Single edits in a nanobody designed against a YraN family protein

The target was a YraN family protein from Paenibacillus, possibly a single domain of it.

Target sequence: MTKSRKAAGTEGERLAQEHLALYGYEILDVNWRCKAGELDIVAKKDGTLIFVEVRARTASSMHAFGAPQESVDYRKRMKLRRLAEIYLLQTGRSGVPVRFDVIAVTLASIGGASDIRHIQNAL

Starting nanobody, numbered sequentially rather than by an antibody scheme: EVQLVESGGGVVQPGGSLRLSCVASRIKSPIDIMAWYRQTPGNQRDWLATINYYGRTKYADSVKGRFTVSRDNAKNTVYLQMNSLRPEDTALYYCRDALGRYWGQGTLVTVSS

All structures and effects on binding described here were predicted by computation, not measured.

The first variant carried R101N in the binder's CDR3, where the arginine had packed against target I27. Computed binding went down relative to the starting design, which remained the parent. The variant had no reliable pose, but asparagine was plausibly too short to reproduce the contact made by the long arginine side chain.

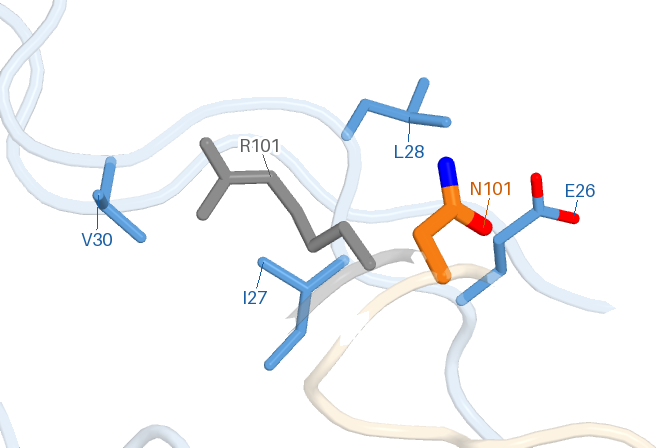
R101N near target E26, I27, L28 and V30, with the old side chain in gray, the new one in orange and target residues in blue. Throughout, dashed lines are the polar contacts of just the one model drawn; only those that persist from model to model count as bonds in the text.

L99Q, also in CDR3, replaced a leucine that rested against target Q17. The edit lowered computed binding and was dropped. No dependable placement emerged. A polar amide may have been a poor substitute for the leucine's nonpolar surface, even beside a polar target residue.

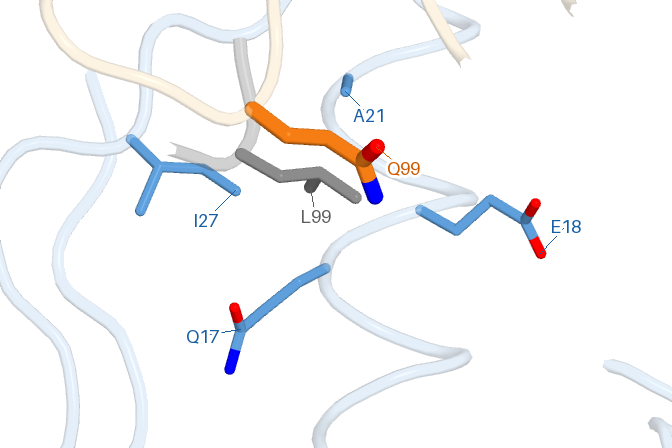
L99Q with target Q17, E18, A21 and I27.

L99V exchanged the same leucine, the partner of target Q17, for a smaller hydrophobic residue. Computed binding fell, and the leucine was kept. The pose was again uncertain, but the result suggested that reach or shape mattered here as well as hydrophobicity.

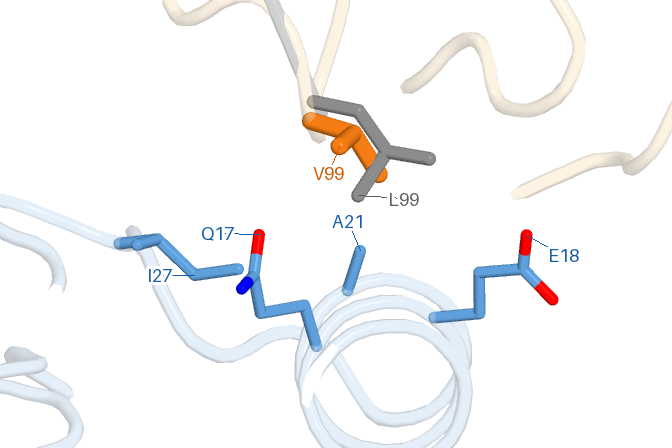
L99V alongside target Q17, E18, A21 and I27.

In CDR2, T50P altered a threonine that hydrogen-bonded to the backbone of target A21 and packed on L22. Computed binding went down, leaving the parent unchanged. The complex could not be modelled with confidence. Proline cannot donate a hydrogen bond and restricts the backbone, and either property could have contributed.

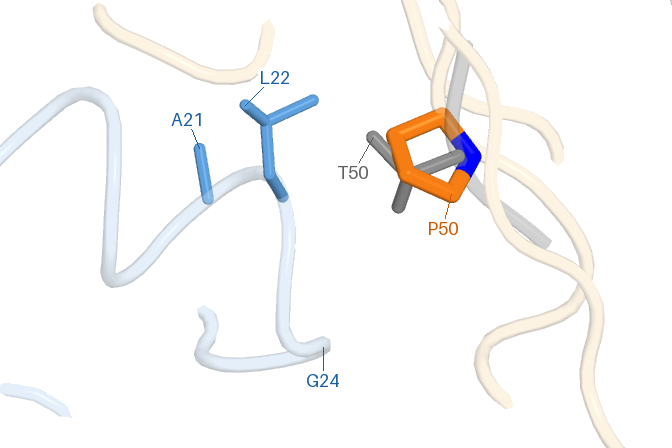
T50P near target A21, L22 and G24.

R56Y put an aromatic ring in place of a CDR2 arginine that lay against target L22. The result was a decrease in computed binding, and the edit was discarded. Without a trustworthy pose the cause was unclear, although a rigid ring may have fitted less readily than a flexible chain.

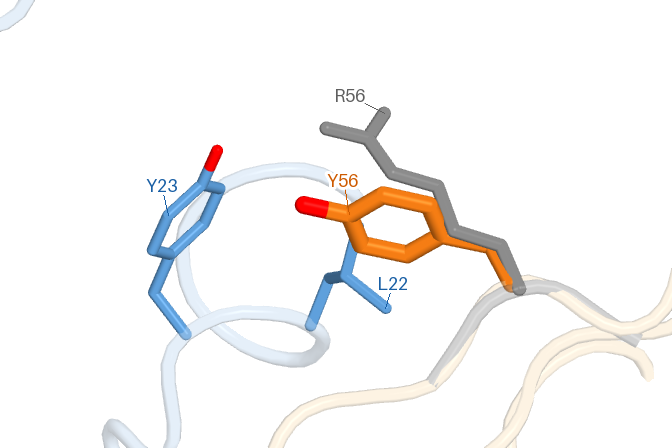
R56Y, overlaid on the parent's pose, with target L22 and Y23.

R101K retained the positive charge of the binder arginine that touched target I27. Computed binding declined, so the arginine stayed. No convincing pose was obtained. Taken with R101N, this suggested that the position depended on arginine's length or flat guanidinium group, with charge alone being insufficient.

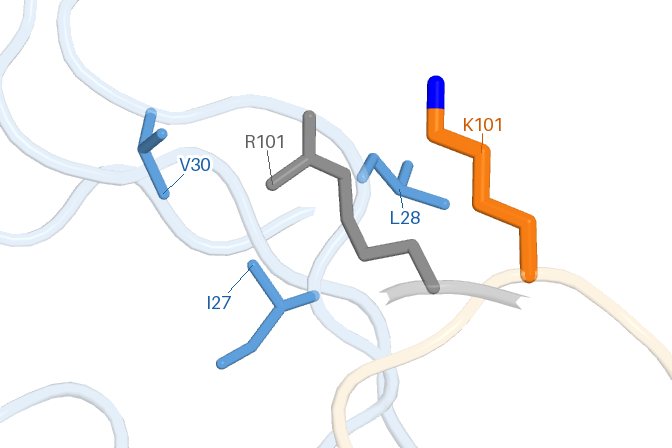
R101K with target I27, L28 and V30.

G100R added a large charged side chain at a CDR3 glycine that had no consistent contact with the target. Computed binding went up, and this variant became the parent. R100 made no lasting contact either, and binder R96 lost its salt bridge to target E26, so the contacts did not explain the gain. Replacing a flexible glycine may have steadied the loop.

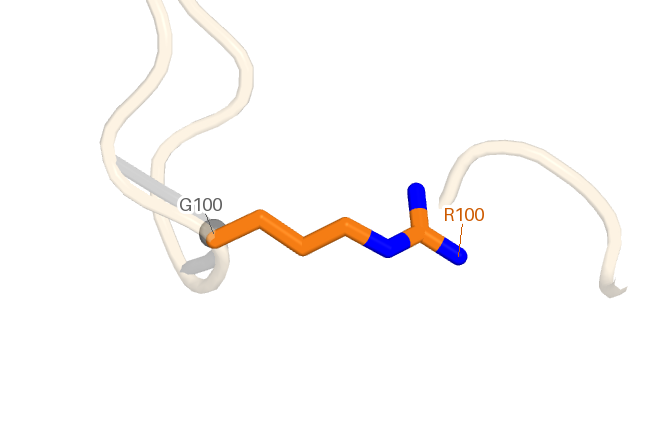
G100R, with no target residue close enough to be drawn.

On this new parent, I33V shortened a CDR1 isoleucine that packed on target E18 and A21. Computed binding rose, and the edit was carried forward with G100R. V33 kept only the E18 contact, while binder T50 began to pack on A21 and binder D32 formed a salt bridge with target R14. The smaller side chain may have let its neighbours settle more favorably against the target helix.

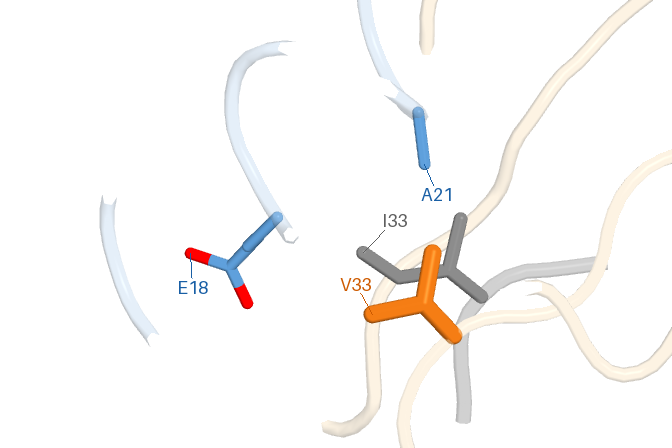
I33V beside target E18 and A21.

R101G removed the binder side chain that, in the current parent, lay across target I27 and L28. Computed binding went down sharply, and the parent stood. The variant could not be placed reliably. Loss of all side-chain packing on the target strand, perhaps with added loop flexibility, was a likely cause.

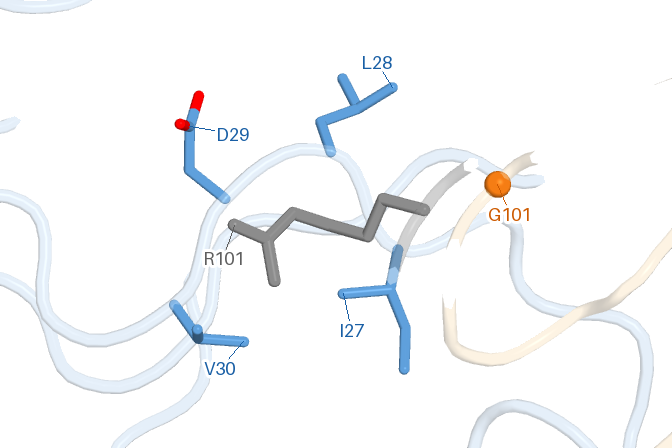
R101G near target I27, L28, D29 and V30.

L99I swapped the binder leucine touching target Q17 for its isomer. This reduced computed binding and was not retained. I99 contacted both Q17 and E18, and binder V33 regained target A21, so the added contacts did not account for the decline. With glutamine, valine and isoleucine all falling short, leucine's particular shape appeared to suit the site.

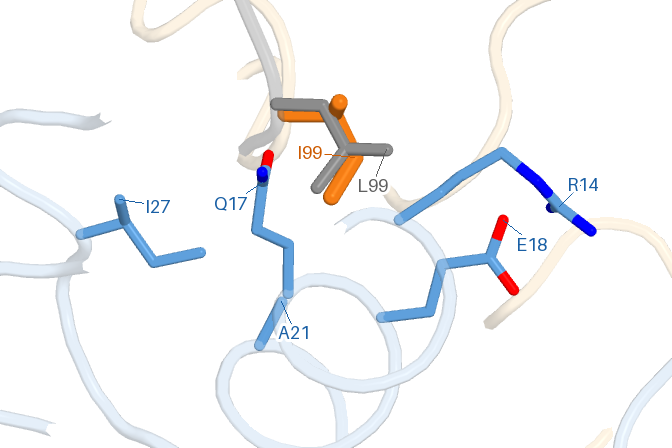
L99I with target R14, Q17, E18, A21 and I27.

R96Y replaced a CDR3 arginine that hydrogen-bonded to the backbone of target I27. A large drop in computed binding followed, and R96 was kept. The tyrosine packed on target E26 but did not make the hydrogen bond. Elsewhere, binder V33 picked up target A21 and binder L99 picked up target E18, while binder D32 lost its salt bridge to target R14 and binder R101 lost target L28. The arginine had probably helped to hold the nanobody in register along the strand.

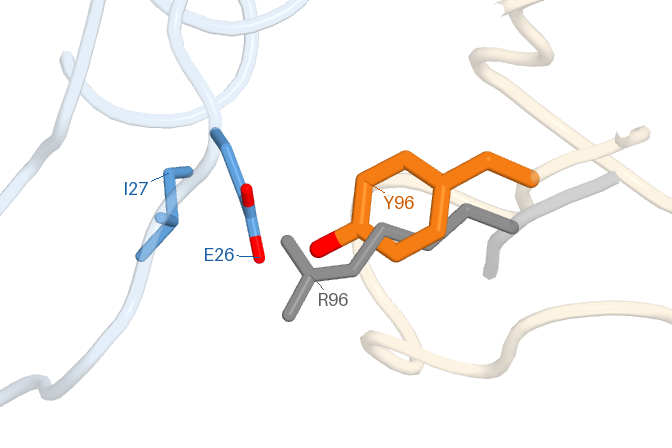
R96Y next to target E26 and I27.

T50V changed the hydroxyl of the binder threonine to a methyl group. In the parent, this residue hydrogen-bonded to the backbone of target A21 and packed on A21 and L22. Computed binding fell steeply, and the edit was set aside. V50 retained only the L22 contact. Because the two side chains are nearly the same size, the hydroxyl and its hydrogen bond were most likely what had mattered.

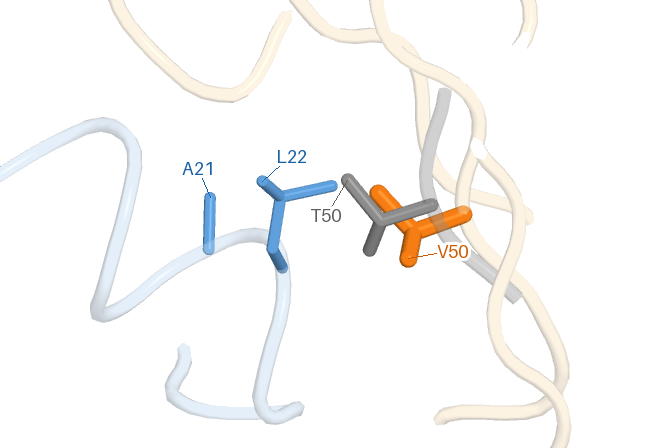
T50V with target A21 and L22.

K58L substituted leucine for a CDR2 lysine that packed against target L22 and Y23. Computed binding was much lower than for the parent, which was retained. L58 touched the same residues, while the contact with target A21 passed from binder T50 to binder V33. These small shifts did not clearly explain so large a loss. Lysine may have been favored because it combines a hydrocarbon stem for packing with a charged tip that can make polar contacts.

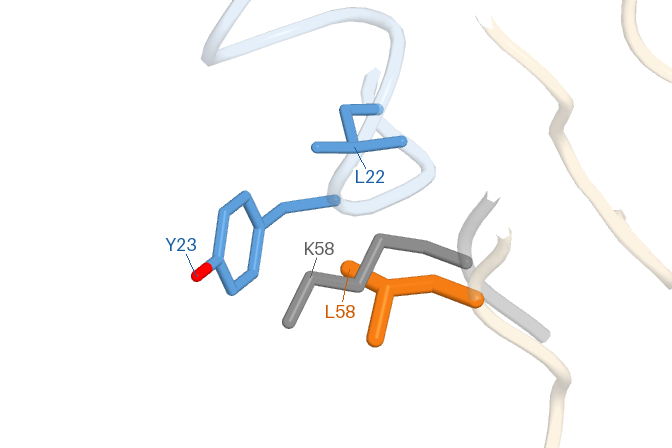
K58L beside target L22 and Y23.

T57I changed a CDR2 threonine that only grazed target L22. Computed binding increased, and the variant became the parent, now carrying I33V, T57I and G100R. I57 had no persistent contact with the target, so direct packing did not explain the improvement. An indirect effect on the neighbouring binder residues R56 and K58 was possible.

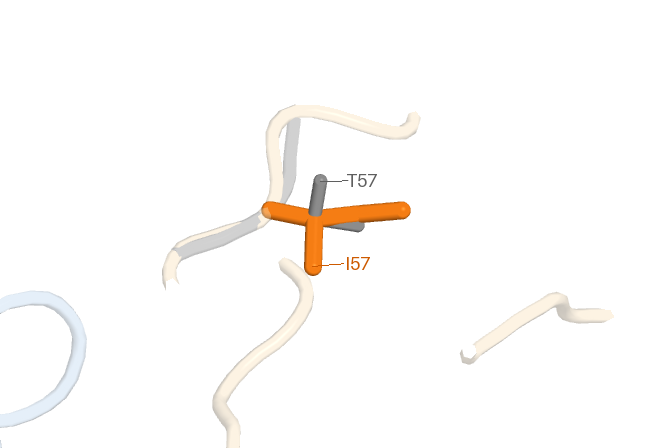
T57I, with no target residue near enough to be shown.

T50Y introduced a bulky ring at the binder threonine that packed on target A21 and L22 and hydrogen-bonded to the A21 backbone. Computed binding went down by a wide margin, and T50 stayed. No credible pose resulted. Tyrosine carries its hydroxyl much farther from the backbone, so, like proline and valine, it presumably could not supply the threonine's hydrogen bond, and it may also have crowded the helix.

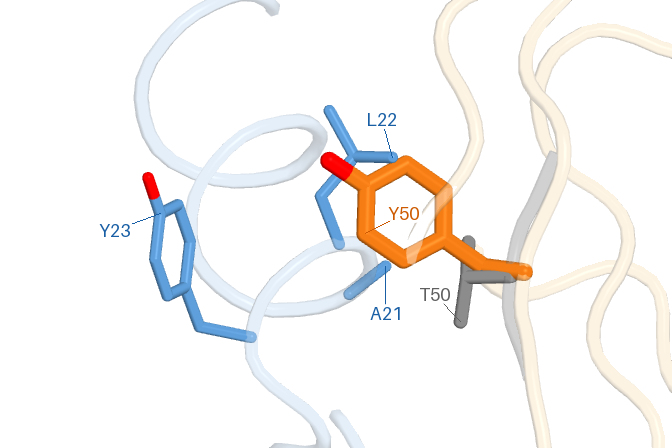
T50Y, superimposed on the parent's pose, with target A21, L22 and Y23.

N52F replaced a CDR2 asparagine that packed on target E18. The edit cut computed binding severely and was not adopted. The variant's position on the target was uncertain, but a large nonpolar ring was probably ill suited to a site beside a charged glutamate.

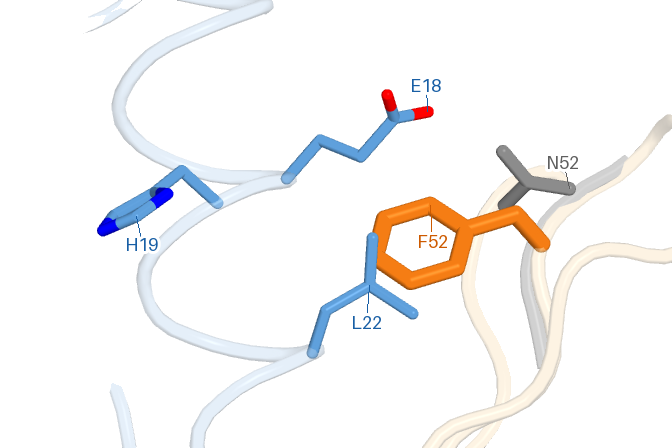
N52F, laid onto the parent's pose, with target E18, H19 and L22.

The best design overall was I33V+T57I+G100R. Its computed binding was far above that of the starting nanobody, and its interface was predicted with confidence. In this model, binder K58 also hydrogen-bonded to target Y23, and binder R101 extended its packing to target V30.

Final nanobody sequence: EVQLVESGGGVVQPGGSLRLSCVASRIKSPIDVMAWYRQTPGNQRDWLATINYYGRIKYADSVKGRFTVSRDNAKNTVYLQMNSLRPEDTALYYCRDALRRYWGQGTLVTVSS

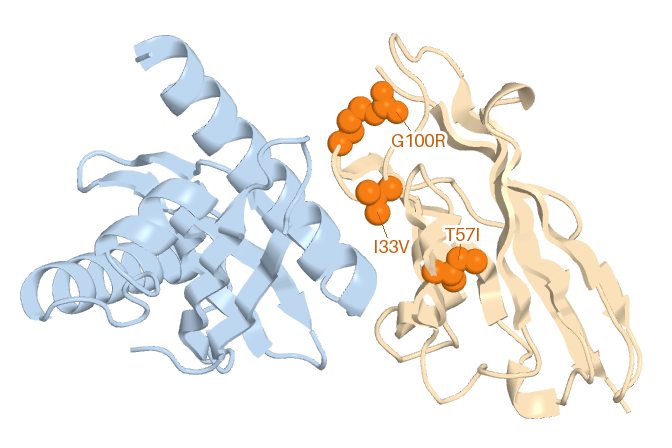
The whole final complex, with the target in pale blue, the binder in pale orange and the side chains that differ from the start as orange spheres.

The predictions favored a binder that covered the target helix from R14 to Y23 and the adjoining strand from E26 to V30. Against the helix, they favored threonine at binder position 50 for its hydrogen bond to the A21 backbone, and compact residues, V33 and N52, beside target E18. Long, basic side chains were preferred at binder positions 56 and 58 around target L22 and Y23, as was leucine at position 99 against target Q17. Along the strand, the preference was for arginine at binder position 96, bonded to the I27 backbone, and at position 101, lying across I27, L28 and V30. Binder D32 paired with target R14, and framework residues W47 and W103 packed on target Y23 and G24 and on target E26, respectively, although none of these was edited.

The predictions disfavored aromatic rings at binder positions 50, 52, 56 and 96, loss of the backbone hydrogen bonds, and even conservative replacements at positions 99 and 101. Computed gains came instead from a modest trim at position 33 and from isoleucine at 57 and arginine at 100, neither of which made steady contact with the target.